# Minibinder design against a Bacteroidaceae iron complex outer membrane receptor protein

The target was an iron complex outer membrane receptor protein from Bacteroidaceae, possibly a single domain of it.

Target sequence: MTSLDTLVRRLHEGGCTLVVAQGDDVRLFTRRGVVDLMDLTDNDPAFLHGALVADKVVGKGAAALLVKGGVTALHTDLISRPALDLLSRAGIDVTYDTLTDHIVNRDGTDWCPVERLCRPLDNIDEMVDAIRAFIHRKQTTL

Starting binder sequence: QSVEDLNEREREAFEYLRMFFEALGYAKNAEEAARLALEEIAQMSPEETEEVVKFFKELEDYL

Folding the sequences together gives this model.
Amino acid sequence: MTSLDTLVRRLHEGGCTLVVAQGDDVRLFTRRGVVDLMDLTDNDPAFLHGALVADKVVGKGAAALLVKGGVTALHTDLISRPALDLLSRAGIDVTYDTLTDHIVNRDGTDWCPVERLCRPLDNIDEMVDAIRAFIHRKQTTL
Amino acid sequence: QSVEDLNEREREAFEYLRMFFEALGYAKNAEEAARLALEEIAQMSPEETEEVVKFFKELEDYL
């Protein structure tokens, strides 16, 4: 049986930002955290349900997707307070290295845009739907 | 006010806002989403319009 500690070790070996295990089926992902989680939510939700997750960074948007997916446990290197609150309310087992008030953008100048988007929202489906709309908009704009 | 009366920045904000309202379920259909977006634009200063466009563009680039 694949353990959460095994996923964390693999995450830290590099080349990925997200590791998800459904039983012995372990998959690695490399895109921004919410993008791969959204893909799984829309196209392979059975893989997420009951899964173990190791992630580099979990903000409120990623947390909403993890709740929607029905994951069992998460370890993350960095988590925001809003993300932790959502996961705790959903009864998901969470461990983390660092807790911060909010996730910042790549430049460090402001909140991560997904964190800002989700900041005023409390409904899981609203957050997931909003994130989905913007992911799909980018994918159709060439 | 109607969509035809909007300047370019307002049109950009309008498209983001109507998509946002529809995605969140605040609007029952595309026509209502457009109406809500126009109402929001009408209450916004030029500075607020710029911030809305900047935010949604940053979100798109992030995702």

All structures, and the effect of every replacement, were inferred from computational predictions rather than measured.

## Step 1: F55->W/L59->F/E60->F

These aromatic replacements in the binder's third helix scored below the starting sequence. Neither design could be placed reliably on the target, so contacts could not explain the loss.

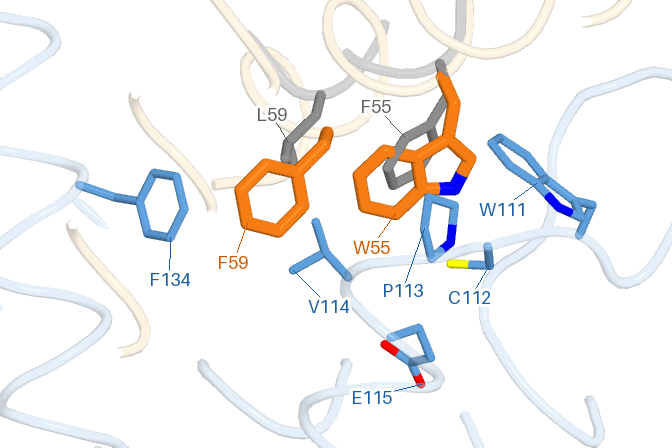
F55->W and L59->F near target W111, P113, V114 and F134, with the old binder laid onto the new pose (old side chains gray, new ones orange, target residues blue). In every panel, a dashed line is a polar contact in that particular model; only those that persist from model to model count as bonds in the text.

## Step 2: F20->Y/L24->V/E60->L

This combination gave a large predicted gain and became the parent sequence. The binder now adopted a defined pose. In its first helix, Y20 lay against target L117 and F134, and V24 met target L121. In its third, L60 packed against target F134, R137 and K138, with a backbone hydrogen bond to K138. Leucine plausibly suited the phenyl ring and the nonpolar stems of these basic residues, although no replacement could be credited alone.

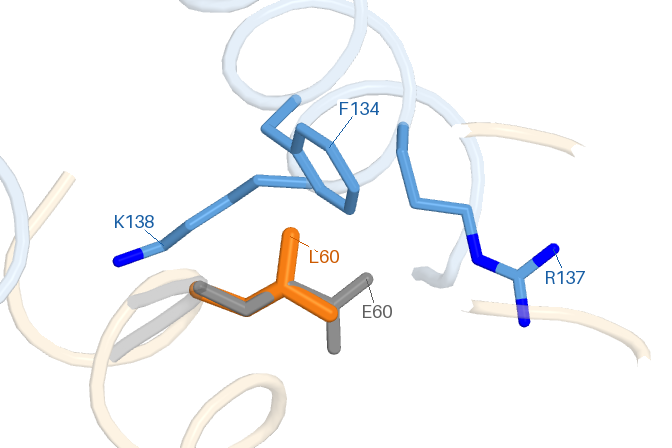
E60->L beside target F134, R137 and K138.

## Step 3: L59->F/Y62->V/L63->F

Changing these C-terminal residues was predicted to be severely damaging. In the parent sequence, L59 had covered target P113, V114, L117 and F134, while L63 had touched target F134 and I135. Binder Y62 had rested on target R32, C112, P113 and V114, with a backbone hydrogen bond to R32. The variant had no dependable pose, perhaps through crowding by the phenylalanines or loss of the tyrosine ring.

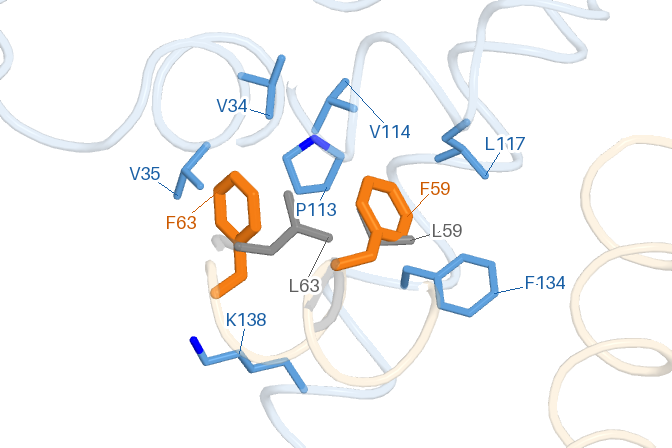
L59->F and L63->F near target V34, V114, L117 and F134, with the variant laid onto the earlier pose.

## Step 4: L59->W/Y62->W

The double tryptophan variant scored far below the parent sequence and could not be positioned with confidence. Binder L59 and Y62 had shared target P113 and V114, a surface that may have lacked room for the bulkier indole rings.

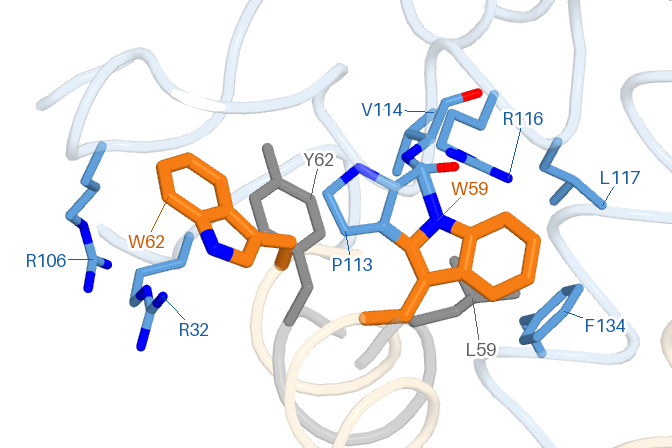
L59->W and Y62->W among target R32, P113, V114, L117 and F134.

## Step 5: F55->L

A large predicted loss followed this single replacement in the third helix. Binder F55 had spanned target P113, R116 and L117, whereas leucine reached only R116. Binder V24 also lost target L121, suggesting that the broad ring helped seat the binder as a whole.

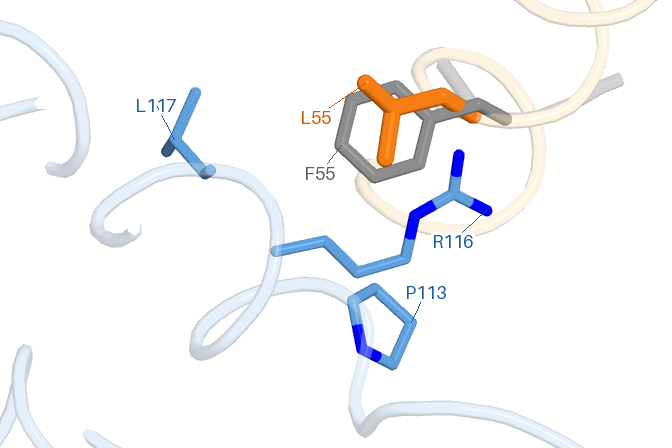
F55->L beside target P113, R116 and L117.

## Step 6: L59->K/L60->E/D61->H

These polar replacements in the third helix were predicted to be strongly damaging, and no reliable pose remained. Both binder leucines had touched target F134, and binder D61 had made a backbone hydrogen bond to target K138. Burying charges against a nonpolar surface was probably costly, though the individual effects were not separated.

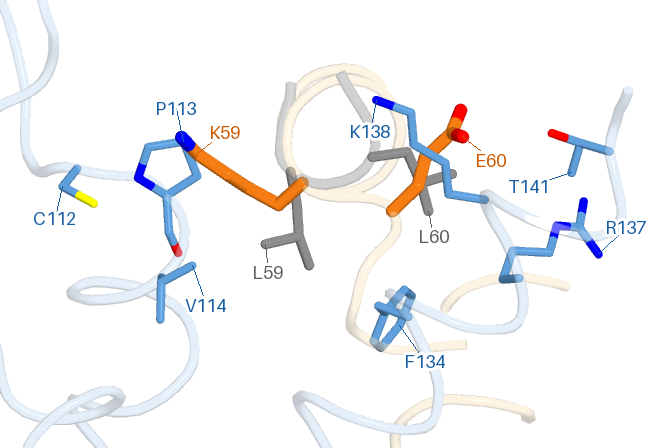
L59->K and L60->E near target V114, F134, R137 and K138, with the variant laid onto the earlier pose.

## Step 7: A23->S

Serine at this first-helix position was predicted to be tolerated, scoring about level with the parent sequence, and was not kept. Like alanine, it only grazed target D129, A130 and A133, so the added hydroxyl apparently contributed little.

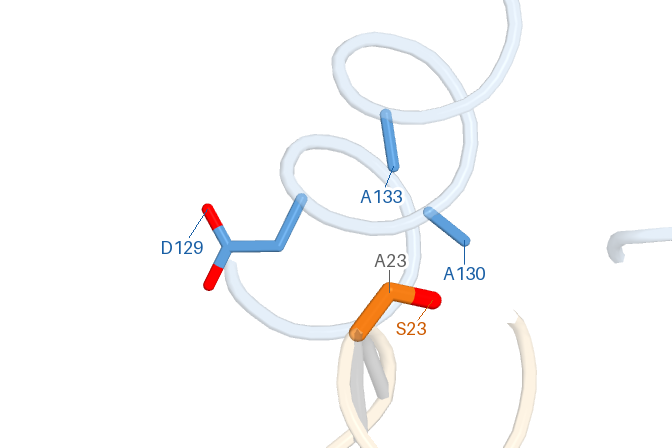
A23->S facing target D129, A130 and A133.

## Step 8: V24->I/L59->M

This conservative pair brought a large predicted loss, leaving the binder's placement uncertain. Binder V24 had contacted target L121, and binder L59 had sat between target P113, V114, L117 and F134. Both replacements were hydrophobic, so shape probably mattered at one position or both.

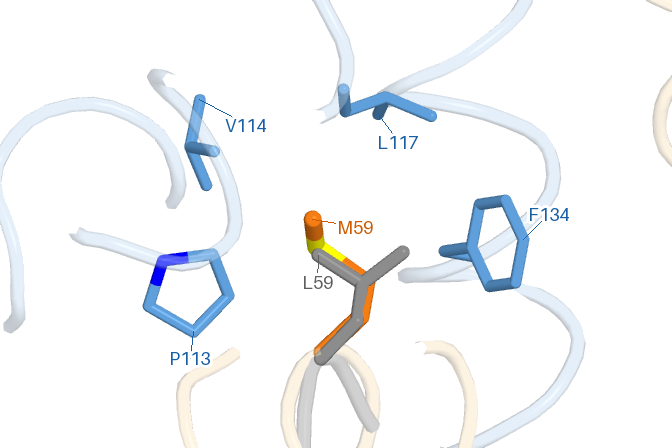
L59->M among target P113, V114, L117 and F134.

## Step 9: L60->D

With aspartate at this third-helix position, the binder scored far below the parent sequence. A salt bridge to target R137 replaced leucine's packing against target F134, R137 and K138 and the backbone hydrogen bond. Elsewhere, binder Y16 gained target R137 and binder L63 gained target V114, but binder Y20 lost target F134. Pairing charges seemingly could not compensate for reduced nonpolar coverage.

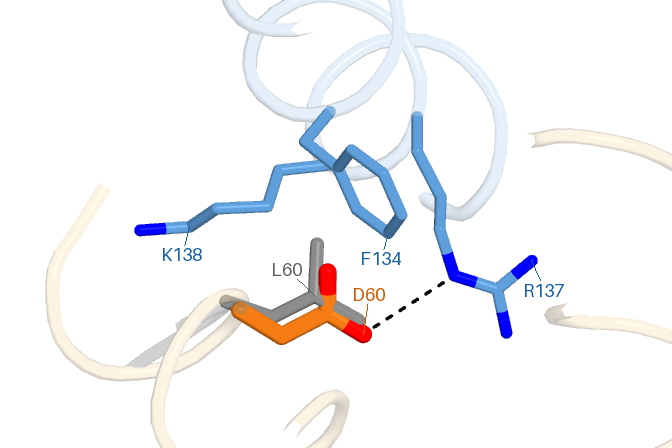
L60->D beside target F134, R137 and K138.

## Step 10: Y26->K

This loop replacement was predicted to be advantageous and was carried forward. The tyrosine had only brushed target P120, L121 and E126, and lysine made no persistent contact. Meanwhile, binder Y62 gained packing against target G33 and lost its backbone hydrogen bond to target R32. These changes did not clearly explain the gain.

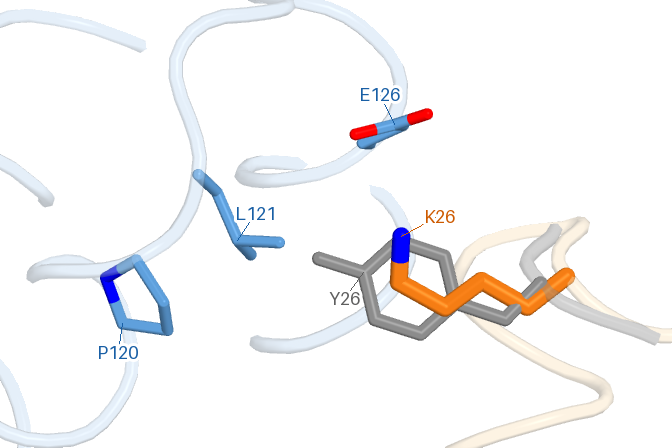
Y26->K near target P120, L121 and E126.

## Step 11: V52->A

Shortening this third-helix side chain was predicted to be neutral, and the parent sequence kept valine. Neither residue engaged the target consistently, which fitted the lack of effect.

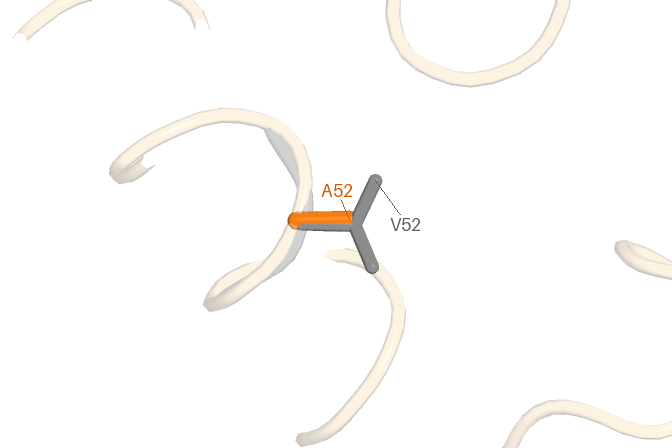
V52->A, with no target residue close enough to be drawn.

## Step 12: V24->A/E51->F/L63->I

Together, these replacements produced a large predicted loss and no trustworthy pose. Binder V24 had met target L121, binder E51 had skimmed target R116, and binder L63 had lain against target F134 and I135. Alanine's shorter reach, the new ring or isoleucine's different branching could each have contributed.

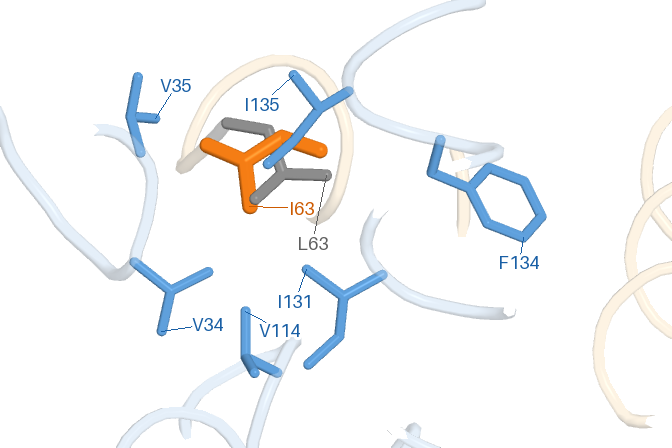
L63->I near target V34, V35, V114, I131, F134 and I135.

## Step 13: F55->L

Repeated in the parent sequence containing K26, this replacement was again predicted to be highly damaging. Leucine retained target P113 and R116 but missed L117, and binder Y20 lost target F134. In both backgrounds, removing the ring cost position 55 its contact with target L117 and disturbed a first-helix contact.

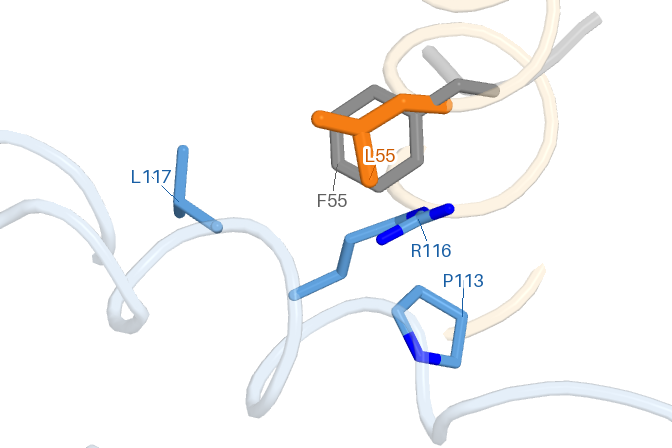
F55->L with target P113, R116 and L117.

## Step 14: F56->L/L60->I

This third-helix pair scored far below the parent sequence. Binder position 56 still touched target F134. Binder I60 kept target F134 and R137 but lost both the packing and the backbone hydrogen bond with K138, while binder L63 gained target V114. Either the smaller side chain at 56 or beta-branching at 60 may have loosened the fit.

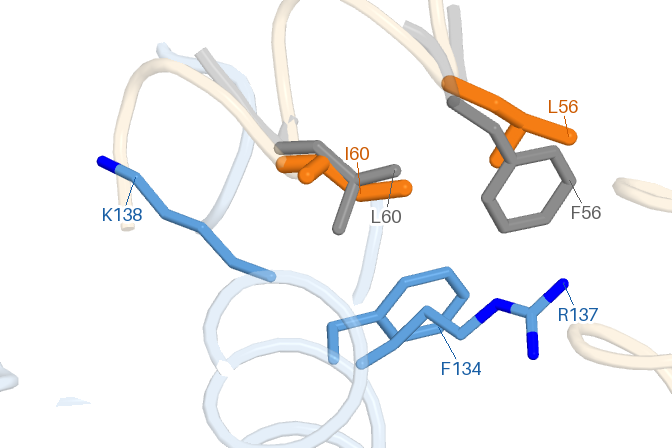
F56->L and L60->I beside target F134, R137 and K138.

## Step 15: M19->I/Q43->S

The variant scored above the parent sequence and replaced it. In the first helix, M19 had contacted target A133, F134 and R137, and isoleucine kept F134 and R137. Binder position 43, in the second helix, had no lasting target contact before or after. The less flexible isoleucine may have packed more favorably, but its effect was not isolated.

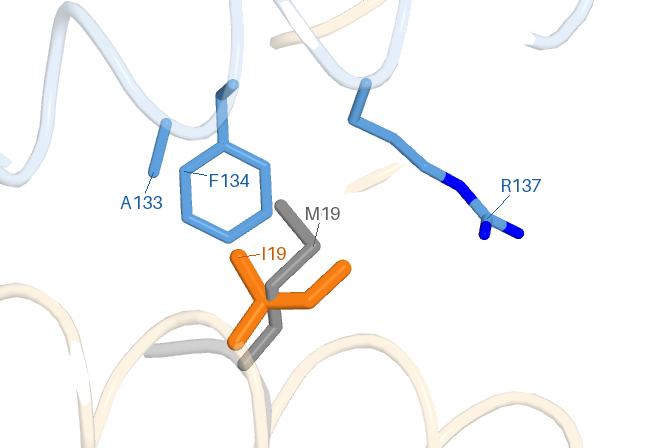
M19->I beside target A133, F134 and R137.

## Step 16: A23->N/L60->Y

These larger side chains gave a steep predicted loss. Binder N23 now packed against target A133, binder Y60 preserved leucine's contacts with target F134, R137 and K138, and binder L63 gained target V114. The contacts therefore did not account for the outcome.

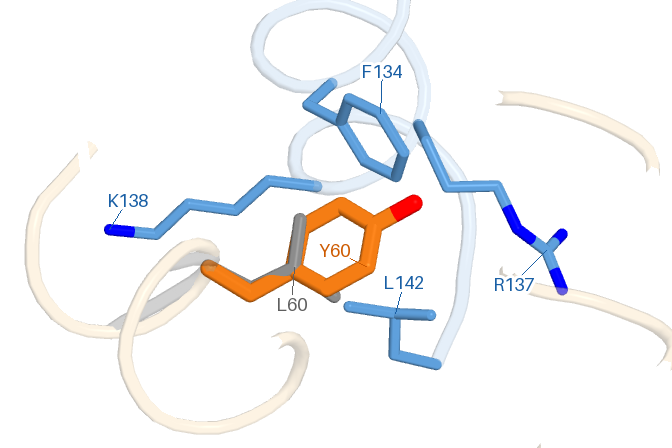
L60->Y near target F134, R137, K138 and L142.

## Final design: M19->I/F20->Y/L24->V/Y26->K/Q43->S/E60->L

The best design combined steps 2, 10 and 15. It scored far above the starting sequence and had a confidently predicted interface.

Final binder sequence: QSVEDLNEREREAFEYLRIYFEAVGKAKNAEEAARLALEEIASMSPEETEEVVKFFKELLDYL

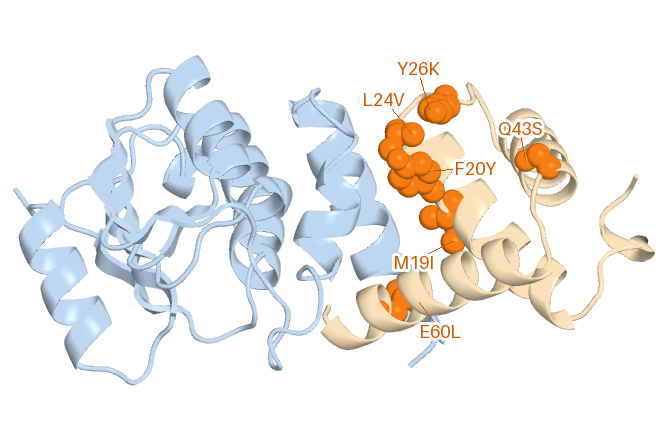
The final complex, with the target pale blue, the binder pale orange and side chains differing from the start as orange spheres.

## What the predictions favored

The predictions favored closely fitted nonpolar coverage of target F134 and the neighboring P113, V114 and L117. The binder's first helix supplied I19 against target F134 and R137, aromatic Y20 against target L117 and F134, and compact V24 against target L121 and E126.

In the binder's third helix, single replacements gave the clearest evidence: phenylalanine was preferred over leucine at 55, and leucine over aspartate at 60, despite the nearby basic target residues. Binder F56, L59 and the terminal L63 completed the packing around target F134. Binder Y62 covered target R32, C112, P113 and V114, with its backbone hydrogen bond to R32 present again in the final model. Binder E58 formed a salt bridge with target R116, though it also lay near the like-charged target D110.

The predictions argued against adding charge or bulk to this hydrophobic cluster, or even reshaping it modestly at binder positions 24, 56, 59, 60 and 63, although most such changes were tested only in combination. Binder positions with little target contact, such as 23, 26 and 52, accepted their single replacements. At the center, the favored pattern was aromatic side chains at 20, 55, 56 and 62, with leucines at 59, 60 and 63.